# Mutating a minibinder against a LytR/AlgR family regulator

The target is a LytR/AlgR family response regulator transcription factor from *Sphingobacterium thalpophilum*.

Target sequence: MIRIGTPEAARPFSSARQAGYPGRIFLEKGGRLIKVNVPEITYLRADRDYTWIYTTDSSAYLSNHGIGVLSQRLDPDKFMRVHRSYMVNLEHVQELYRDVRRFYLLVSGEIEIGVGKQYVPMVRELIF

Starting minibinder: PPPLEDLSDEEVEELVAELIEEVYANFLAYAERRGIRDLDDASFERFIRRIMRLYPDDYPGSDRAKQRVIAVYLRRFREVVAARGQ

The predicted pose of the binder on its target:
């Protein structure tokens, strides 16, 4: 395995250590598979066994995978689970607001996503 | 927290009484950020419904149970507004 921390492969910041997360994926919409640039994904929302995936152009795509499965397939440096039902692309979070021992995020300047109680410690780590 | 259906009328009153001052302050701050000019019952009710959507784990329950809590929030809101009009 090339990306691991063995002594010979102990170059932790080489380009071979990137997570292998795709920059473009296919998402189903209207009976078609549409190519989507992963950086354009703004947030994901769980819906029972499915997940809605939203993009910067306000499109929504329905995935047959649960949000937990999708979280493992998206770059954790860019996508953060903030609620049992929500994952956000941190590149599209403009503002974080405090609210009675809670937070909410403003995604793409318009979508408010409340941070789940269990996720508050993780989100607080983003505040310096 | 228990489902809102499980709260007695007195427990709902206590819940709202404990939170109303902070919720009202948050409403004013939110209204300022959003340019909301009408700080009336309708605007406050929309704000409460927004809070329930943002933090569903804090307000678990049916729409009917939530409406009961909202009614108490509105009554307390009117009292807070009246007190500040002195």
């Amino acid at each position: 395995m090339i990306r691991i921390g063995t002594p010979e492969a102990a170059r932790p910041f080489s380009s071979a250590r990137q997570a292998g997360y795709p920059g473009r994926i296919f998402l189903e919409k209207g009976g078609r598979l549409i190519k989507v640039n992963v950086p354009e994904i703004t947030y994901l929302r769980a819906d029972r066994d499915y997940t809605w995936i939203y993009t910067t152009d306000s499109s929504a795509y329905l995935s047959n995978h649960g949000i937990g499965v999708l979280s493992q397939r998206l770059d954790p440096d860019k996508f953060m689970r903030v609620h049992r039902s929500y994952m956000v692309n941190l590149e599209h979070v403009q503002e974080l607001y405090r609210d009675v021992r809670r937070f909410y995020l403003l995604v793409s300047g318009e979508i408010e996503i409340g941070v789940g109680k269990q996720y508050v410690p993780m989100v607080r780590e983003l505040i310096f | 927290p228990p489902p809102l259906e499980d709260l007695s009328d007195e427990e709902v009153e206590e819940l709202v009484a404990e939170l109303i001052e902070e919720v009202y302050a948050n409403f004013l701050a939110y209204a300022e950020r959003r340019g909301i000019r009408d700080l009336d019952d309708a605007s406050f009710e929309r704000f409460i419904r927004r809070i329930m959507r943002l933090y569903p784990d804090d307000y678990p329950g049916s729409d009917r149970a939530k409406q009961r809590v909202i009614a108490v929030y509105l009554r307390r809101f009117r009292e807070v507004v009246a007190a500040r009009g002195q």

Every structure and binding outcome here is a computational prediction, with nothing measured in the laboratory.

## Helices 1 and 2 against the target's strands and Val100 loop

Round 1. Glu22, in binder helix 1, rests against target Val100. Is the p.Glu22Phe variant a weaker or stronger partner?

Result: Weaker, the prediction suggests. No reliable bound arrangement emerges, so contacts cannot explain the loss.

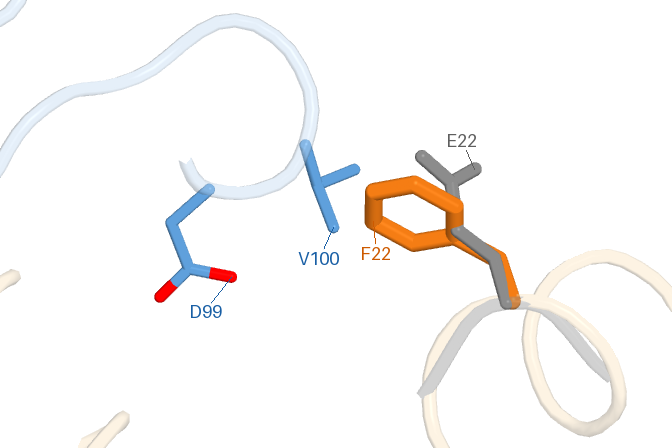
Mutation p.Glu22Phe, overlaid on the earlier pose near target Asp99 and Val100, with the old side chain gray, the new one orange and target residues blue. The close-ups each come from a single predicted structure, whose polar contacts are dashed; the discussion ignores those that don't recur across predictions.

Round 2. In binder helix 2, Arg50 hydrogen-bonds to target Tyr104 and salt-bridges to Glu112, while Leu54 lies against target Tyr104 and Glu112 through Gly114. Should p.Arg50Glu with p.Leu54Met enhance or reduce affinity?

Result: A reduction is expected, and placement becomes uncertain. Glutamate may repel target Glu112, but the mutations' effects cannot be separated.

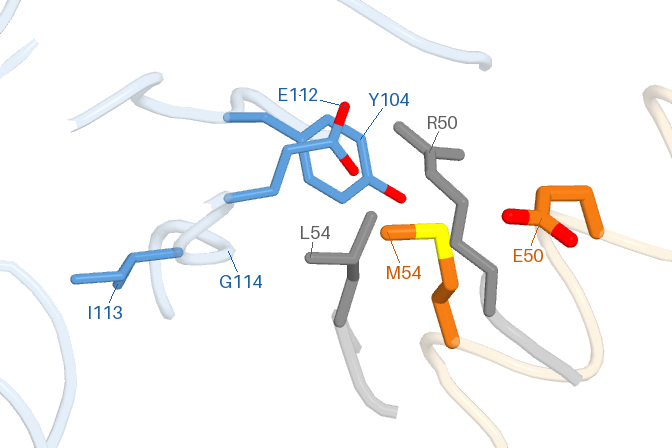
Mutations p.Arg50Glu and p.Leu54Met with target Tyr104, Glu112, Ile113 and Gly114.

Round 3. In helix 1, binder Asn26 hydrogen-bonds to target Asp99, and binder Tyr30 grazes target Tyr104 and Glu112. Is p.Asn26Pro with p.Tyr30Asp favourable for binding?

Result: No, it is modelled as unfavourable, without a dependable pose. Proline could disrupt the helix, or aspartate could repel target Glu112.

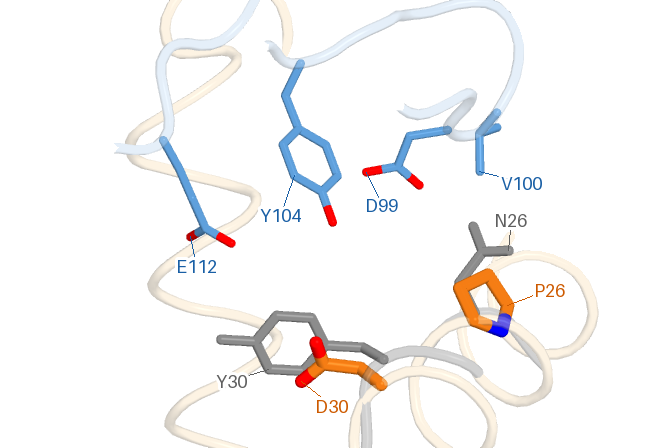
Mutations p.Asn26Pro and p.Tyr30Asp, overlaid on the earlier pose, with target Asp99, Val100, Tyr104 and Glu112.

Round 4. Binder Leu54 covers the target strands at Tyr104 and Glu112 through Gly114. Will the target be bound less tightly after p.Leu54Tyr?

Result: Yes, less tightly, by prediction. The binder finds no clear position, perhaps because the ring is too bulky here.

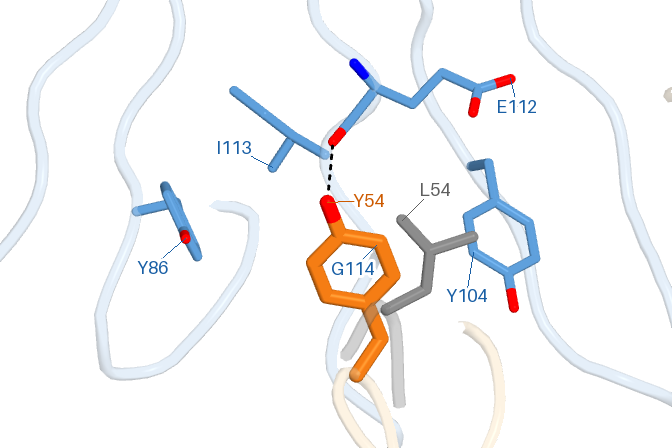
Mutation p.Leu54Tyr with target Tyr86, Tyr104, Glu112, Ile113 and Gly114.

Round 5. Arg33, in binder helix 1, leans on target Tyr97 and hydrogen-bonds to Tyr104. Gain, loss or no change from p.Arg33Ser?

Result: A predicted loss, with the pose in doubt. Serine is probably too short to reach these tyrosines.

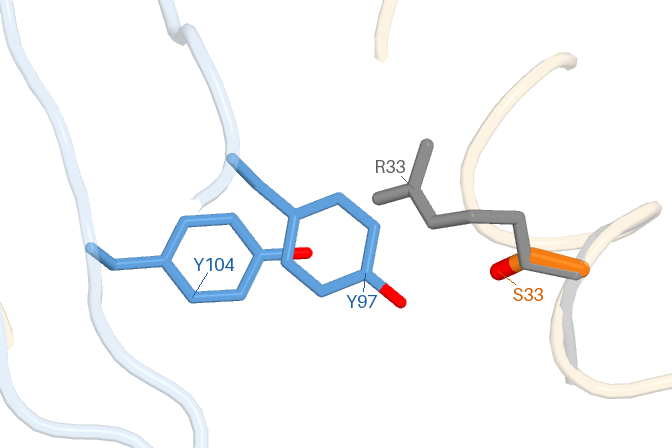
Mutation p.Arg33Ser, overlaid on the earlier pose, with target Tyr97 and Tyr104.

Round 6. Binder Asn26 offers a hydrogen bond to target Asp99. Does p.Asn26Val make a weaker or stronger partner?

Result: Stronger, as modelled, and Val26 enters the parent sequence, the best design so far. It nestles against target Asp99 and Val100, suggesting that a compact nonpolar group suits this spot. Binder Glu22 gains a salt bridge and backbone hydrogen bond to target Arg101, and binder Val23 meets target Val100. Target Tyr104 loses its hydrogen bond from binder Arg50 and its packing with Leu54.

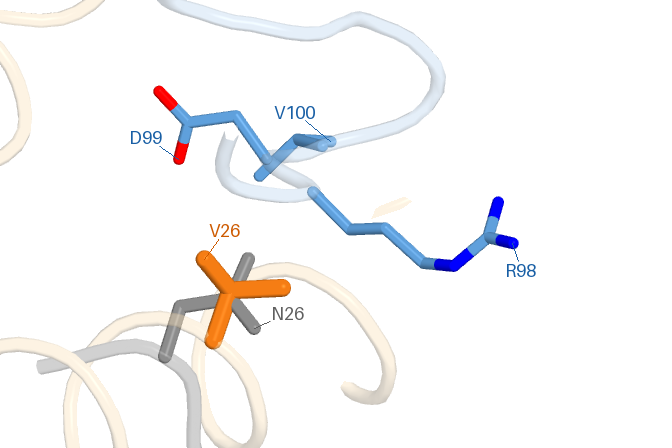
Mutation p.Asn26Val with target Arg98, Asp99 and Val100.

## The surface around target Asp99 and Tyr104

Round 7. Binder Val26 touches target Asp99 and Val100, while binder Arg33 engages target Tyr97 and Tyr104. Is p.Val26Tyr with p.Arg33Trp expected to enhance or reduce affinity?

Result: It is expected to reduce it greatly, leaving no trustworthy pose. Either ring might crowd the interface, and losing arginine's hydrogen bond may contribute.

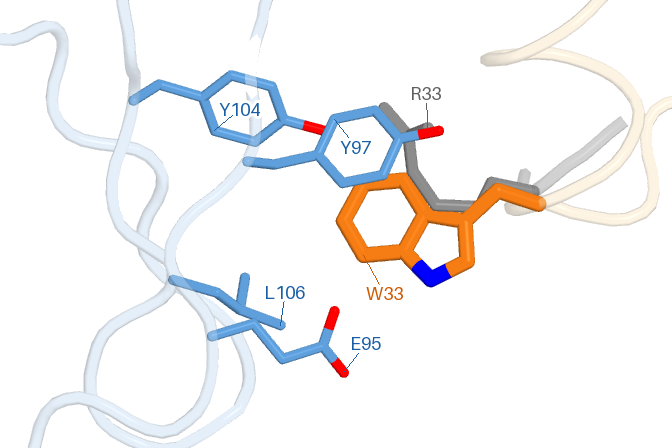
Mutation p.Arg33Trp with target Glu95, Tyr97, Tyr104 and Leu106.

Round 8. Binder Arg50 now salt-bridges to target Asp99 and Glu112 and lies along Tyr104. Is p.Arg50Met a favourable change?

Result: No, it is predicted to be highly unfavourable, and the binder's placement is unresolved. This acidic patch probably needs a positive partner, which methionine cannot supply.

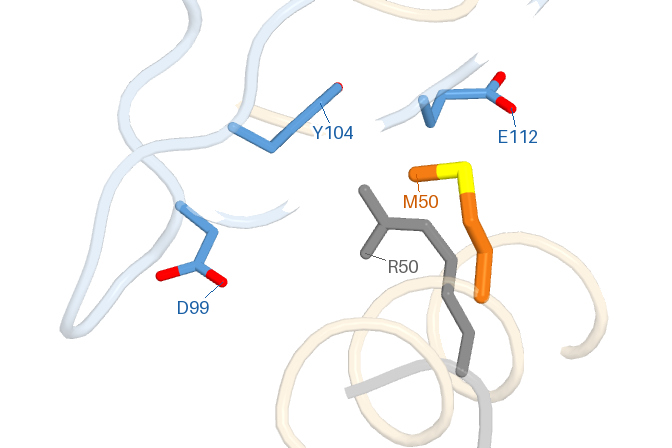
Mutation p.Arg50Met with target Asp99, Tyr104 and Glu112.

Round 9. Val23, in binder helix 1, contacts target Val100. Will binding be less tight after p.Val23Tyr?

Result: Yes, less tight, as computed. Tyrosine keeps that contact, and binder Arg50 and Leu54 recover their lost interactions with target Tyr104. However, binder Glu22 loses its hydrogen bond to the target Arg101 backbone. These mixed changes offer no clear explanation.

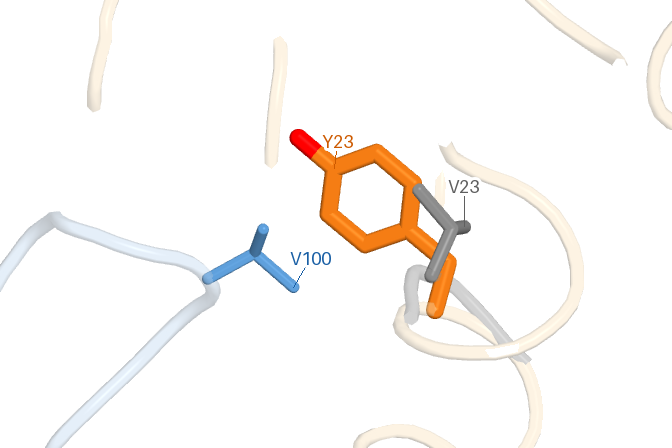
Mutation p.Val23Tyr with target Val100.

Round 10. Binder Leu54 now sits against target Glu112 and Gly114. Gain, loss or no change from p.Leu54Tyr with Val26 present?

Result: A large predicted loss, with no convincing pose. As in round 4, there may be too little room for tyrosine.

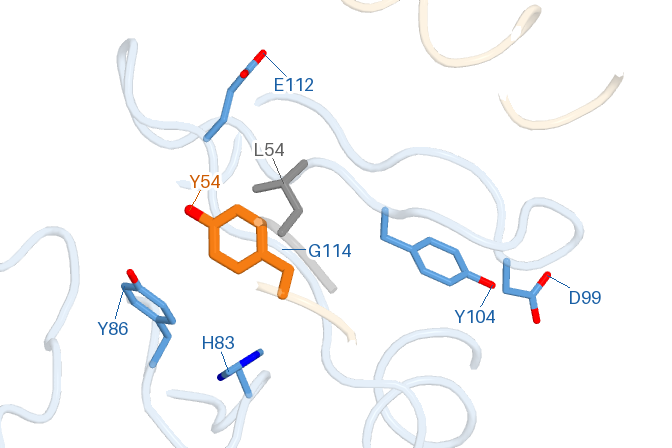
Mutation p.Leu54Tyr with target His83, Tyr86, Asp99, Tyr104, Glu112 and Gly114.

Round 11. Binder Arg50 still pairs with target Asp99 and Glu112 beside Tyr104. Is the p.Arg50His variant a weaker or stronger partner?

Result: Far weaker in the prediction, and not reliably placed. Shorter and mostly uncharged, histidine probably cannot replace those salt bridges.

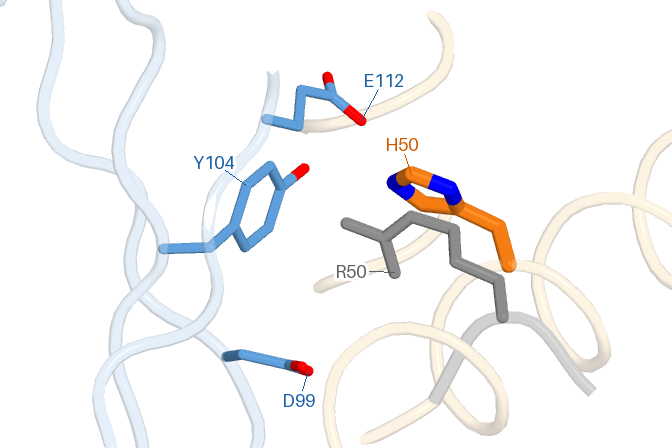
Mutation p.Arg50His with target Asp99, Tyr104 and Glu112.

Round 12. Ile51, in binder helix 2, only brushes target Asp99 and Val100. Should p.Ile51Arg enhance or reduce affinity?

Result: Enhancement is expected, and Arg51 joins the parent sequence. It takes over the salt bridge to target Asp99 from binder Arg50, while Arg50 and Leu54 regain their lost interactions with target Tyr104. Better charge pairing plausibly outweighs the hydrogen bonds lost from binder Glu22 to target Arg101 and from binder Tyr30 to target Glu112.

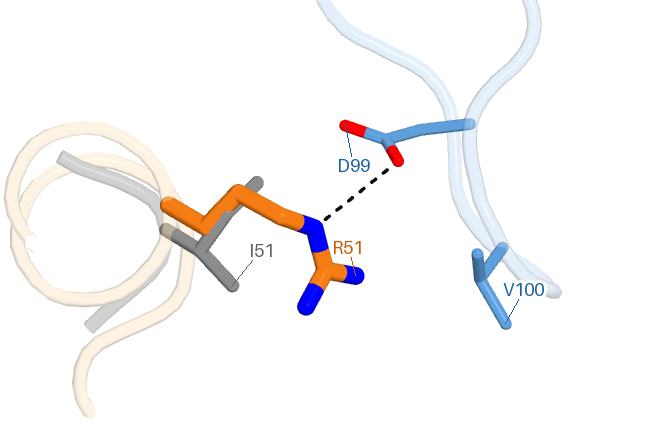
Mutation p.Ile51Arg with target Asp99 and Val100.

## The loop after helix 2 and the surrounding helices

Round 13. Binder Arg50 engages target Tyr104 and Glu112, and Asp57 in the binder loop salt-bridges to target Arg84. Is p.Arg50Met with p.Asp57Glu favourable?

Result: Yes, by prediction, and both enter the parent sequence. Met50 only skims target Tyr104 and Glu112, while the longer Glu57 hydrogen-bonds to the backbone of target Lys117. Neither mutation can be credited alone. Unlike in round 8, binder Arg51 now pairs with target Asp99, which may make Arg50 dispensable.

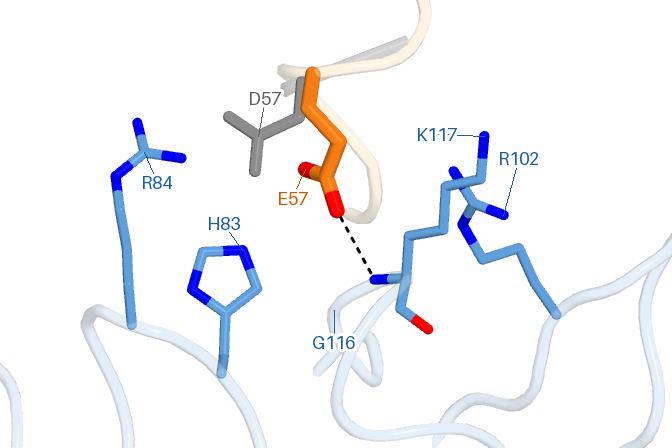
Mutation p.Asp57Glu with target His83, Arg84, Arg102, Gly116 and Lys117.

Round 14. Pro56, in the binder loop, lightly touches target His83. Will the target be held less tightly after p.Pro56Ala?

Result: Yes, less tightly, as modelled. Alanine makes no lasting contact, and binder Tyr55 loses its packing against target Gly114, although binder Asp58 gains a salt bridge to target Lys117. Proline's rigidity may help shape the loop.

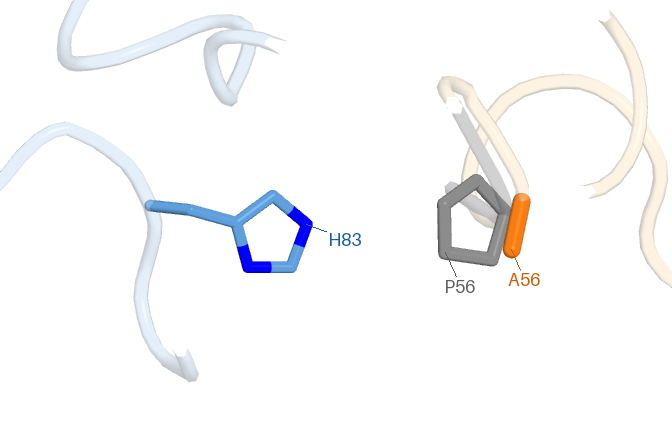
Mutation p.Pro56Ala with target His83.

Round 15. Pro60, further along the binder loop, has no persistent target contact. Gain, loss or no change from p.Pro60Ala?

Result: Essentially no predicted change, so the parent sequence stands. Alanine also lacks a stable contact, which probably explains the tolerance.

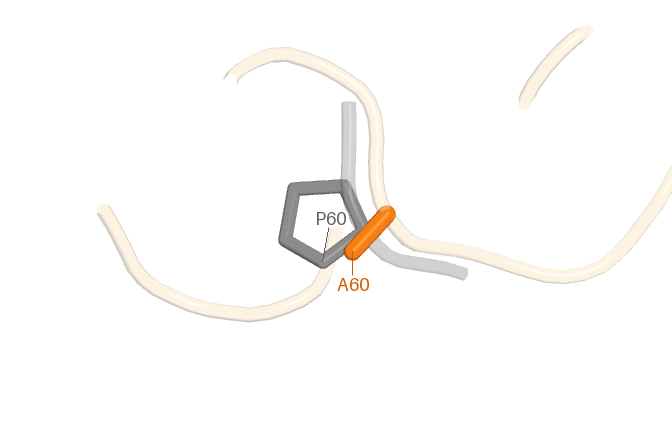
Mutation p.Pro60Ala, with no target residue near enough to draw.

Round 16. Binder Val23 now just grazes target Val100, and Val80 in binder helix 3 makes no sustained contact. Does p.Val23Tyr with p.Val80Tyr give a weaker or stronger partner?

Result: Apparently neither, by prediction, and the pair is not kept. Tyr23 presses against target Val100, while Tyr80 stays unengaged. Binder Arg51 and Tyr55 gain hydrogen bonds to the target backbone at Val100 and Phe103, respectively, but binder Glu57 loses its bond to target Lys117. These changes may cancel out.

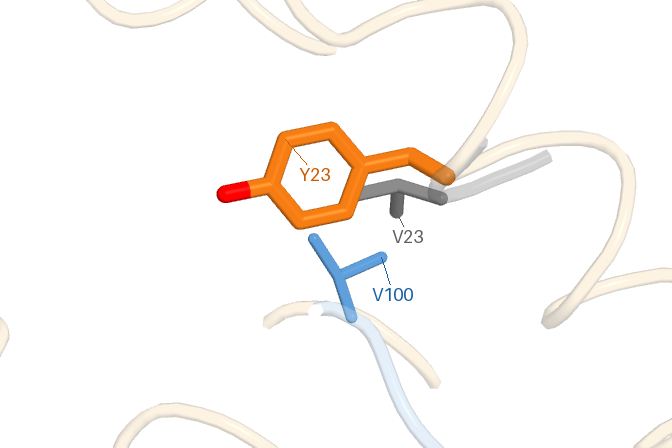
Mutation p.Val23Tyr with target Val100.

Round 17. Binder Glu57 hydrogen-bonds to the target Lys117 backbone. Is p.Glu57Leu expected to enhance or reduce affinity?

Result: It is expected to reduce it sharply. Leucine merely brushes target Arg84. Its side chain offers neither a hydrogen bond nor a negative charge, probably a poor match for this basic region.

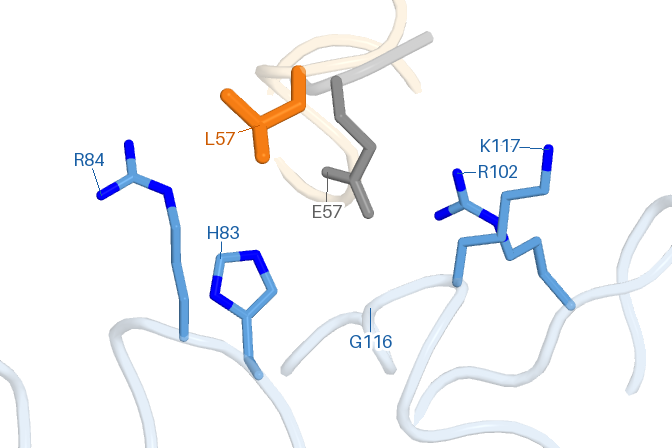
Mutation p.Glu57Leu with target His83, Arg84, Arg102, Gly116 and Lys117.

## The whole interface

The best design carries p.Asn26Val, p.Arg50Met, p.Ile51Arg and p.Asp57Glu. It is predicted to bind far better than the start, with a confidently modelled interface.

Final sequence: PPPLEDLSDEEVEELVAELIEEVYAVFLAYAERRGIRDLDDASFERFIRMRMRLYPEDYPGSDRAKQRVIAVYLRRFREVVAARGQ

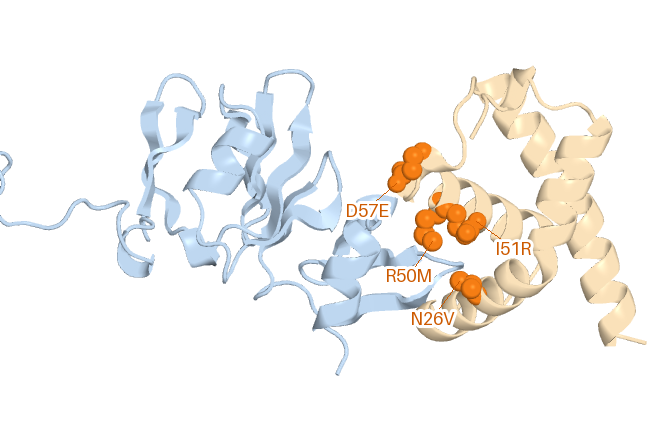
The final complex, with the target pale blue, the binder pale orange and side chains that differ from the start as orange spheres.

What does this target want from a binder? On helix 1, the predictions favour compact, nonpolar Val26 beside target Asp99 and long, hydrogen-bonding Arg33 across target Tyr97 and Tyr104. Binder Glu22 rests on target Val100, and binder Arg34, never mutated, pairs with target Glu112.

On helix 2, they favour a positive charge facing target Asp99, supplied by Arg51, and medium-sized, aliphatic Leu54 against the strands. In the binder loop, they favour rigid Pro56 and acidic Glu57 reaching target Lys117. Binder Tyr55 and Asp58, also never mutated, bond to target Asp99 and Arg102, respectively.

The predictions discourage phenylalanine at binder position 22, serine at 33, tyrosine at 54, alanine at 56 and leucine at 57, and show no benefit from tyrosine at 23. They also discourage replacing Arg50, except in the design where Arg51 and Glu57 accompany Met50.